The starting design was a 90-residue helical minibinder, modelled against a metallo-beta-lactamase domain-containing protein from Actinomycetota.

Target sequence: MRLTHVGGPTLLVEVAGWRLLTDPTFDRPGRRYAFGWGTSSRKVTGPALEPADLPPLDAVLLTHDHHADNLDDAGRALLPSAPVVVTTASGAARLGGTARGLRPWQTTVLEAPGRPSLEVTATPARHGPPLSRPIAGDVVGFALRWEGQRDGVLWISGDTVLFGGLREVAERLRVDTAVLHLGGVRFPVTGPLRYSMTGRHLVELCELLAPRTVVPVHYEGWSHFAEGRAQVERELARAPEVQRTVRWLPRGEAVELAPV

Starting binder sequence: MSFDFDSEEFYQEELEQFKQMYMPLFRMAKKNGFEEFKKIMKKVAKAAFGDSPDYYYFSAMIENVEKMSEEEFEKFLEEFLKRYWRKKRQ

This is the structural model for those sequences.
């Protein structure tokens, strides 16, 4: 498996002959974006790769389409070049075209000659306080399965807090590798409200899931990330067994990881 | 202590987040009117309870939410999340 971190949540995933891009963001830094309800954020770091540097994509996995840190203008312009976009049911309705909408625990299958079928299952995610979906909108994570996996799935959490719906992930899936969206997101206008996991939440979740490998994303490049790598590393120092599973990806560099 | 989705500590963190979301919206509705606030709260009740008796119970209370004090609305939120939390474990 080969992973390349472009920035924020944006990850190039190369597995079993499939080339996937998560949450595409490719705008230049400096702009401030409205996230709704009086919230906003500035993009402070540009992408480590340009769209032209990407290999031909087989699919885009879009955890949600509401916020610029998961889909900015240049990322949206890239979507027609992918044969398939997999996202939330409501996000697919807004995007149209080749978008495939999934509700939690729904599966779509990608097929191509010379490689195993790729099963993409949407997983529960909550991007804010309890029962915030009518305000914050729909978000999903993704579980990836293919023939020849060792022991479990490749799981991409999406923008989620640690919440009761993640019990279903622990109960229904064996997670080999977890790509976790962090950042401990907070906005000044909403005070103490949290919109994504912190380092403490990562430790708590990984003690439960016991993944073999943990890959943090969505912790740098934007002003609304209240917790970056340093904060996560301080929590990891208190949990050596989880710490040993964590792989920090250098931006823009392809990293070979153990097979899933 | 190991993380437990059913712990009282986790419930209290979730309840605090829930209150911190909806108490400011209630205060804003006191100033600006309750029409949009009632629509939001009914969507929240529907998302939580579907067409169950709890939906109709909370929906009826929401119809009169402008008559509540801040203290009464906070207790409403506590009862609301407690029933939702109990339902999710069943």
């Amino acid at each position: 498996m080969r992973l390349t971190h472009v920035g924020g949540p944006t990850l190039l995933v190369e597995v079993a002959g499939w080339r996937l891009l998560t949450d595409p963001t490719f705008d230049r830094p400096g702009r401030r974006y409205a996230f709704g309800w009086g919230t906003s954020s500035r993009k402070v770091t540009g992408p480590a790769l340009e769209p032209a540097d990407l290999p031909p994509l087989d699919a885009v996995l879009l955890t949600h389409d509401h916020h610029a840190d998961n889909l900015d203008d240049a990322g949206r312009a890239l979507l027609p070049s992918a044969p398939v976009v997999v996202t939330t049911a409501s996000g697919a309705a807004r995007l149209g075209g080749t978008a495939r909408g999934l509700r939690p625990w729904q599966t779509t299958v990608l097929e191509a000659p010379g490689r195993p079928s790729l099963e993409v299952t949407a997983t529960p995610a909550r991007h804010g306080p309890p029962l915030s979906r009518p305000i914050a909108g729909d978000v999903v994570g993704f579980a990836l399965r293919w023939e020849g996996q060792r022991d479990g799935v490749l799981w991409i959490s999406g923008d989620t807090v640690l919440f009761g719906g993640l019990r279903e992930v622990a109960e229904r899936l064996r997670v080999d590798t977890a790509v976790l969206h962090l950042g401990g997101v907070r906005f000044p206008v909403t005070g103490p409200l949290r919109y994504s996991m912190t380092g403490r939440h990562l430790v708590e979740l990984c003690e439960l899931l016991a993944p073999r490998t943990v890959v943090p994303v969505h912790y740098e490049g934007w002003s609304h990330f209240a917790e970056g790598r340093a904060q996560v590393e301080r929590e990891l120092a208190r949990a050596p067994e989880v710490q040993r599973t964590v792989r920090w990806l250098p931006r823009g560099e392809a990293v070979e990881l153990a097979p899933v | 202590m190991s993380f437990d989705f059913d712990s009282e500590e986790f419930y209290q963190e979730e309840l605090e987040q829930f209150k911190q979301m909806y108490m400011p919206l209630f205060r804003m509705a006191k100033k600006n009117g309750f029409e949009e606030f009632k629509k939001i709260m009914k969507k929240v009740a529907k998302a939580a309870f579907g067409d169950s008796p709890d939906y109709y119970y909370f929906s009826a209370m929401i119809e009169n939410v402008e008559k509540m004090s801040e203290e009464e609305f906070e207790k409403f939120l506590e009862e609301f999340l407690k029933r939702y939390w109990r339902k999710k474990r069943q």

The binder gathered around a largely nonpolar stretch of the target running from P129 to I135. The target's L131 lay among binder residues F18 and Y22 of helix 1, V44 and A48 of helix 2, and F80 and Y84 of helix 4. Helix 1 also reached the target loop around L193, while F3 and F5, in the binder's N-terminal loop, covered a patch around the target's L162. Salt bridges joined the binder's D6, E13 and E14 to the target's R167, R200 and R126, respectively.

All structures and verdicts here come from computed predictions of the interface, not from measurements of binding.

## Round 1: F80L

The replacement F80L, in helix 4, outperformed the starting design in silico. Phenylalanine had rested against the target's L131, whereas the smaller leucine only grazed it. The binder's E13 also lost its salt bridge to R200, and its V44 lost contact with P134. These losses do not explain the gain, though leucine may have fitted better between the binder's helices. The F80L variant became the working design.

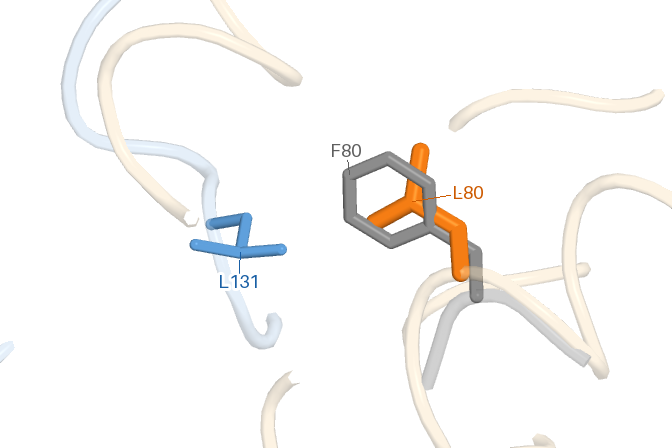
F80L beside the target's L131, with the old side chain in gray, the new one in orange and the target in blue. Here and below, any dashes link polar atoms that lie close in one sampled model; the description keeps to bonds found in a majority of the models.

## Round 2: Y84F

Y84F, a turn further along helix 4, was predicted to be tolerated, with no real gain. Both rings lay against the target's L131, suggesting that the tyrosine hydroxyl added little to this contact. The working design kept Y84.

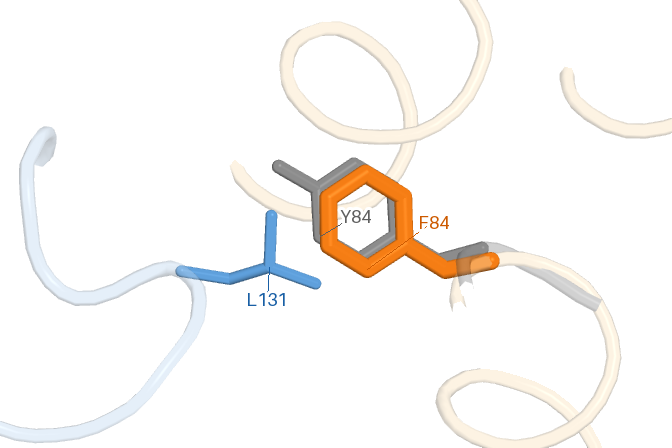
Y84F next to the target's L131.

## Round 3: Q17E and Y22N

Made together in helix 1, Q17E and Y22N underperformed the working design in silico. E17 stayed against the target's P129 and L193, trading glutamine's hydrogen bonds to the backbone of P192 and R194 for a salt bridge with R126. Y22 had hydrogen-bonded to the backbone of the target's L131 and leaned on I135, but the shorter asparagine made no lasting contact. Either loss could have mattered, and neither replacement was kept.

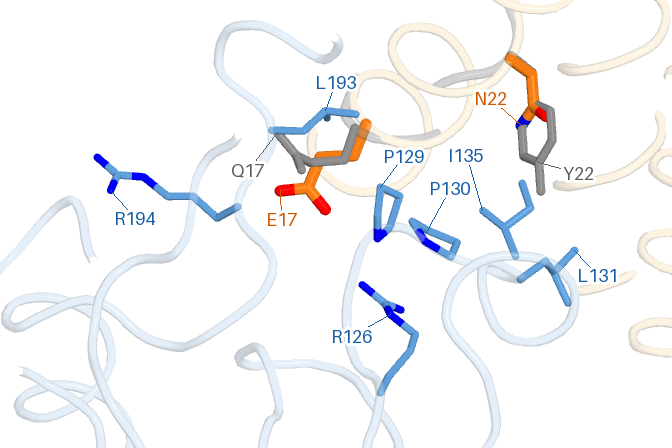
Q17E and Y22N with target residues including R126, P129, L131, I135 and L193.

## Round 4: Q20I and I40F

Pairing Q20I in helix 1 with I40F in helix 2 was predicted to be damaging. I20 reached the target's L193 as well as P192, and F40 added P134 to the existing contacts with W37 and I135. Meanwhile, the binder's K43 came away from P134. The bulkier ring may have displaced its neighbour, although the effects of the two replacements could not be separated. Both were dropped.

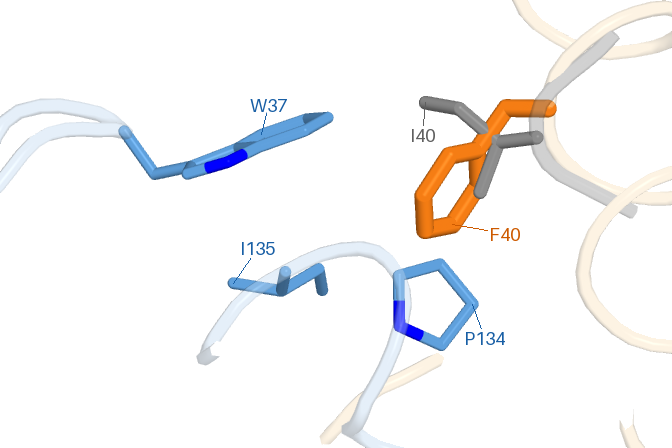
I40F among the target's W37, P134 and I135.

## Round 5: Q17E

On its own, Q17E performed about as well as the working design in silico. Glutamate still lay against the target's P129 and L193, but its charged side chain cannot donate hydrogen bonds, and those to the backbone of P192 and R194 disappeared. They therefore seemed dispensable, pointing to Y22N as the likelier problem in round 3. Q17 stayed.

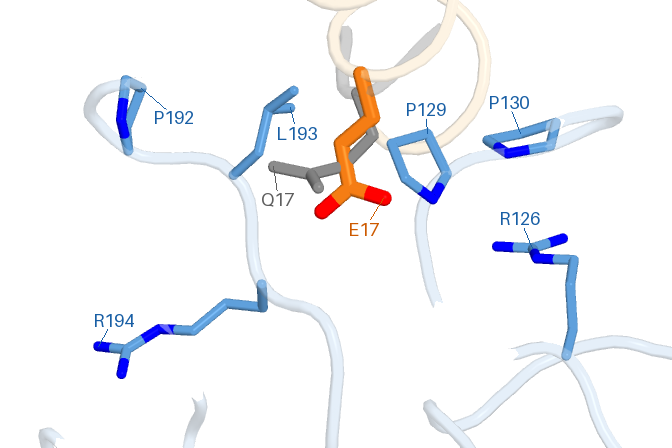
Q17E near target residues including P129, P192, L193 and R194.

## Round 6: Q20Y and A48W

With Q20Y and A48W, the binder underperformed in silico by a wide margin. Y20 extended from the target's P192 to L193, and W48, in helix 2, touched P130 in addition to L131. Even the salt bridge from the binder's E13 to R200 returned. The added contacts do not account for the drop, but tryptophan may have been too large for the space alanine occupied beside L131. The pair was discarded.

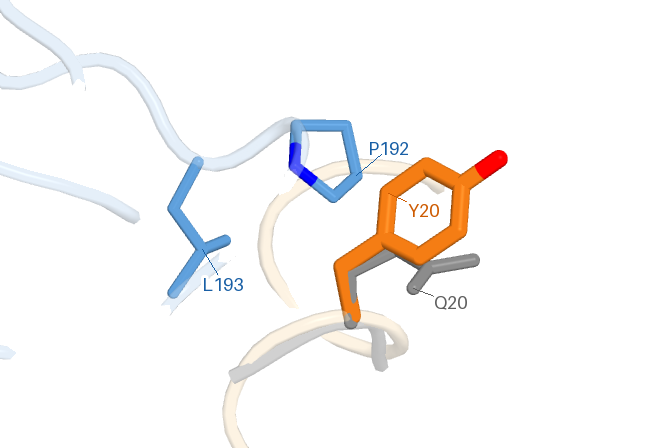
Q20Y alongside the target's P192 and L193.

## Round 7: F5Y and Q17A

The combination of F5Y and Q17A was predicted to be tolerated. In the N-terminal loop, F5 had nestled among the target's L162, F163, G164, L166, R167 and L208, of which the more polar tyrosine retained only G164 and R167. A17 touched just P129. New contacts may have compensated, as the binder's P24 met V189 and T190 and its L25 met W37. With no net benefit, the working design was unchanged.

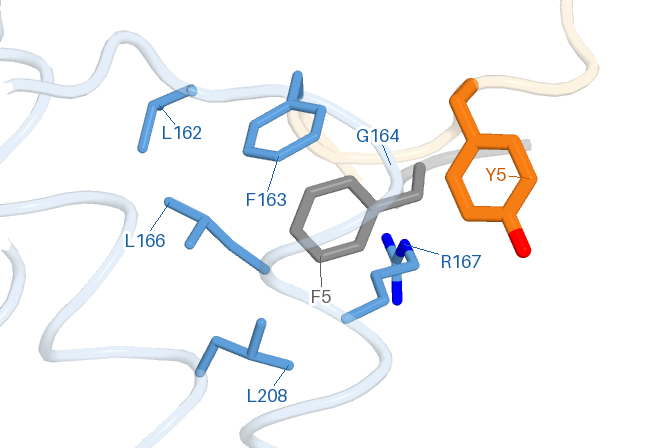
F5Y at the target patch formed by L162, F163, G164, L166, R167 and L208.

## Round 8: F5Y and L81I

When F5Y came with L81I in helix 4, the result underperformed in silico. Y5 hydrogen-bonded to the backbone of the target's F163 and G164 but left the surrounding leucines, and the salt bridge between the binder's D6 and R167 broke. L81 had brushed the target's P130 and L131, while I81 brushed only P130. Because F5Y had been tolerated with a different partner, the cost may have come from isoleucine or from the combination. Neither was carried forward.

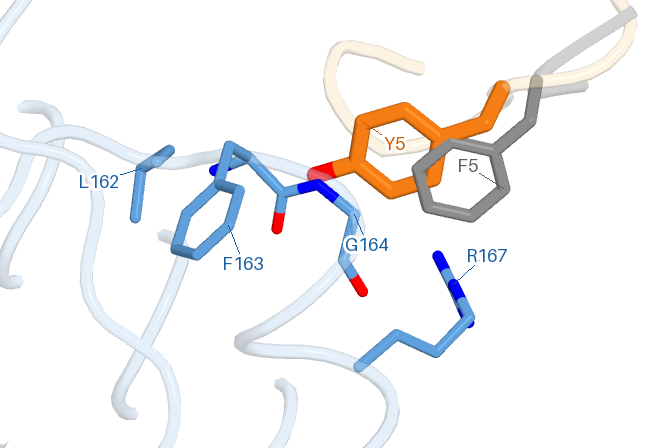
F5Y near the target's L162, F163, G164 and R167, with the old binder superimposed on the new pose.

## Round 9: K43E

K43E reversed a charge in helix 2 and made no appreciable difference in silico. Lysine and glutamate both rested against the target's P134, probably through the nonpolar stems of their side chains, which would explain the indifference to charge. K43 was retained.

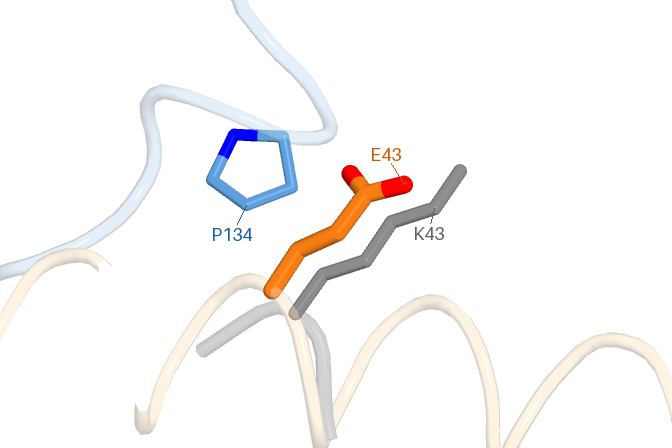
K43E beside the target's P134.

## Round 10: M21L and A47Q

M21L in helix 1 and A47Q in helix 2 were together predicted to be advantageous. L21 preserved methionine's contacts with the target's P129, S132 and L193, giving up I135. Where A47 had scarcely reached the target, the longer glutamine lay along L131 and R133 and hydrogen-bonded to the R133 backbone. Elsewhere, the binder's Q17 lost its backbone hydrogen bonds. The new reach at position 47 was a plausible source of the gain, though neither replacement was tested alone. Both entered the working design, joining F80L.

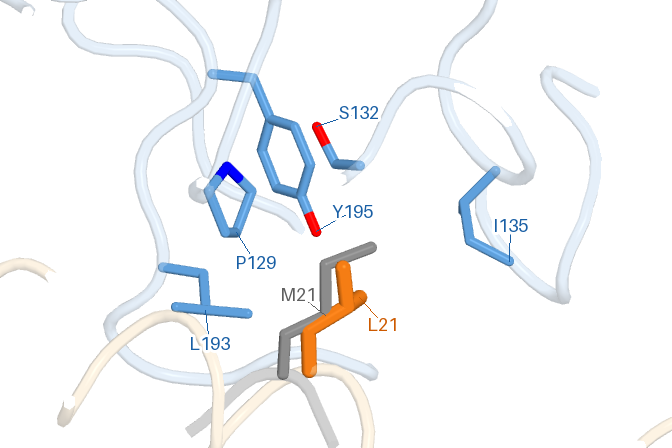
M21L among the target's P129, S132, I135, L193 and Y195.

## Round 11: Q17E revisited

In the updated working design, Q17E was again predicted to be tolerated. Glutamine now simply rested against the target's P129 and L193, and the similarly shaped glutamate did the same. The replacement was not adopted.

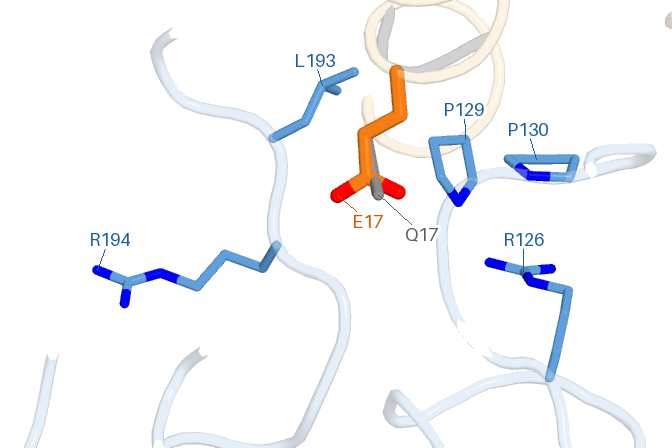
Q17E with the target's R126, P129, P130, L193 and R194.

## Round 12: Y22N

Y22N alone underperformed the working design in silico. As in round 3, asparagine lost both the hydrogen bond to the target's L131 backbone and the contact with I135. This time the cost could be assigned to position 22. Tyrosine appeared to suit the site because its ring covered nonpolar surface while holding a hydroxyl within reach of the backbone. Y22 remained.

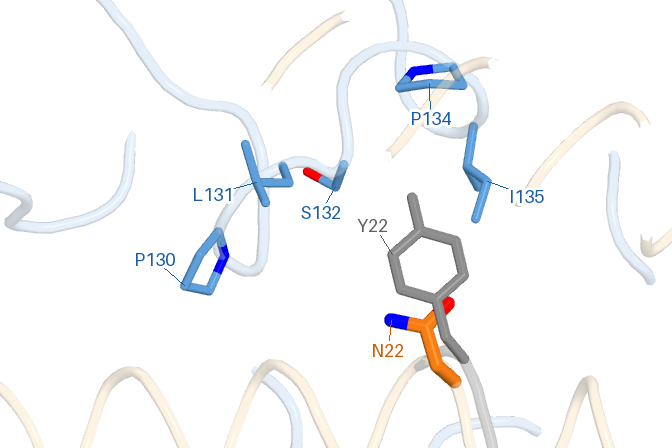
Y22N facing the target's P130, L131, S132, P134 and I135.

## Round 13: Q17I and Q47P

Combining Q17I with Q47P was predicted to be severely damaging. I17 held on to the target's P129 but exchanged L193 for P130. P47 lost the target's L131 and the hydrogen bond to R133, which it now only skimmed. Proline also lacks the backbone NH that a helix relies on, so a disturbed helix 2 was a reasonable suspect, though Q17I may have contributed. Both were set aside.

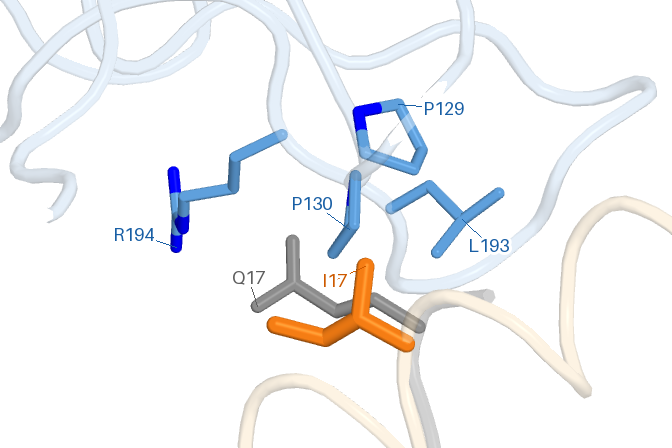
Q17I near the target's P129, P130, L193 and R194.

## Round 14: Q47E

Q47E roughly matched the working design in silico. Glutamate reproduced glutamine's contacts with the target's L131 and R133, including the backbone hydrogen bond. It formed no salt bridge with that arginine, and side-chain shape seemed to matter more here than charge. The working design kept Q47.

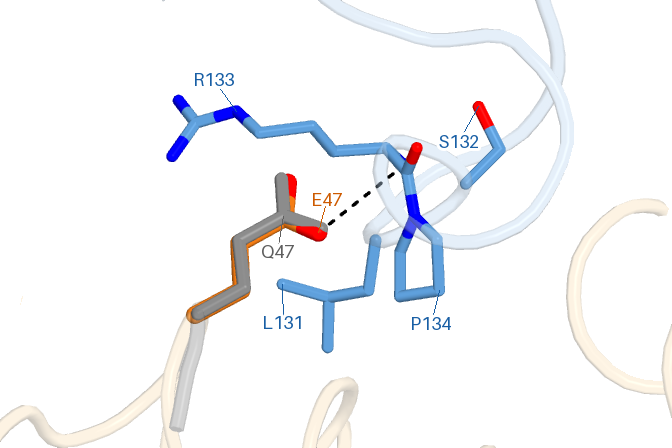
Q47E along the target's L131, S132, R133 and P134.

## Round 15: V44L and Q47Y

Two replacements in helix 2, V44L and Q47Y, jointly underperformed in silico. L44 touched the target's L131 as valine had. Y47 stayed against R133 but lost L131 and the backbone hydrogen bond. Those losses, or the extra bulk around L131, may have been responsible. Neither replacement was kept.

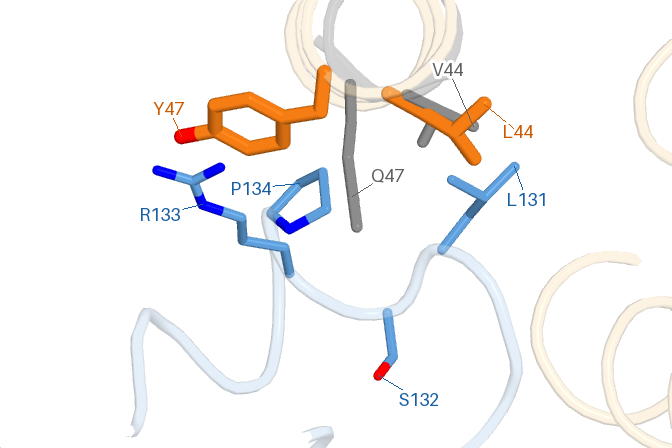
V44L and Q47Y beside the target stretch from L131 to P134.

## Round 16: Q47Y and A48V

Q47Y paired with A48V was predicted to be highly damaging. The contacts offered little explanation, since Y47 touched the target's L131 and R133 and hydrogen-bonded to the latter, while V48 still met L131. As in round 6, however, a large drop accompanied a bigger residue at position 48. That hinted at a tight space, and valine also favors helices less than alanine does, but position 48 was never changed alone. The working design stood.

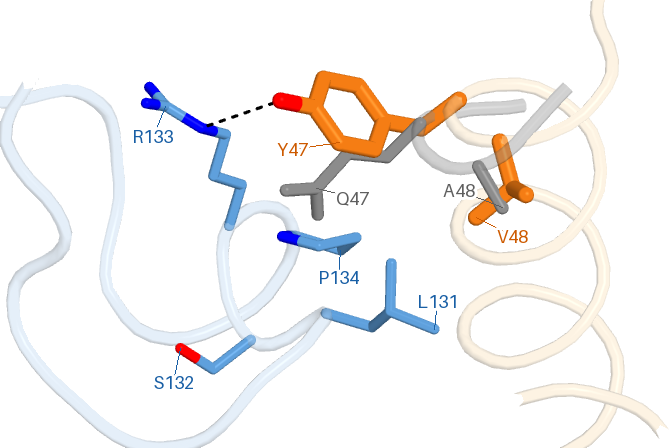
Q47Y and A48V with the target's L131, S132, R133 and P134.

## Round 17: F18W

F18W, in helix 1, greatly underperformed the working design in silico. Tryptophan met the same target residues as phenylalanine, P130 and L131, so no lost partner explained the result. Its larger ring system probably fitted poorly against this loop at the heart of the interface. F18 was retained.

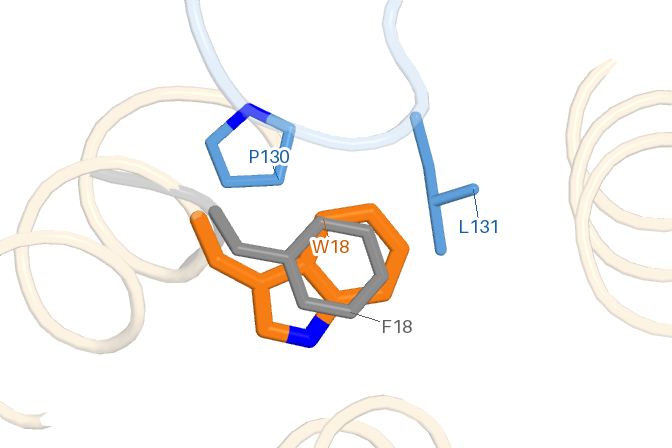
F18W against the target's P130 and L131.

## The final design

The best design overall was the one from round 10, carrying M21L, A47Q and F80L. It far outperformed the starting design in silico, and its interface was predicted with confidence.

Final binder sequence: MSFDFDSEEFYQEELEQFKQLYMPLFRMAKKNGFEEFKKIMKKVAKQAFGDSPDYYYFSAMIENVEKMSEEEFEKFLEELLKRYWRKKRQ

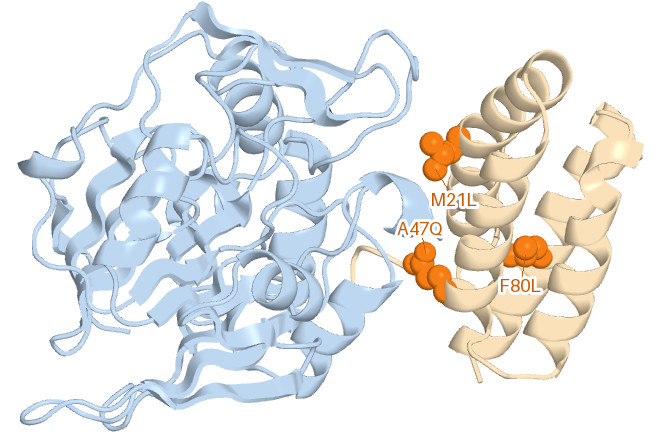
The final complex, with the target in pale blue, the binder in pale orange and the side chains changed by M21L, A47Q and F80L as orange spheres.

## What this target wants

The predictions favored a close nonpolar fit around the target's P130 and L131, supplied by the binder's F18, V44, A48, L81 and either tyrosine or phenylalanine at 84. Nearby, leucine was preferred to phenylalanine at 80. They also favored side chains that could lie against this stretch and hydrogen-bond to its backbone: tyrosine at binder position 22, and glutamine or glutamate at 47, in designs that also had leucine at 21.

Beyond that core, the binder's aromatic F3 and F5 covered the target's L162 patch, and its acidic D6 and E14 paired with R167 and R126, although their individual contributions were not isolated. Binder positions 17 and 43 were more forgiving, each accepting glutamate.

The clearest things to avoid were tryptophan at 18 and the short, polar asparagine at 22. Paired replacements also argued, less directly, against proline or tyrosine at 47, larger residues at 40, 44 or 48, and isoleucine or tyrosine at 20. Around the target's L131, the predictions favored side chains of fitting size over added bulk, even when that bulk touched more of the target.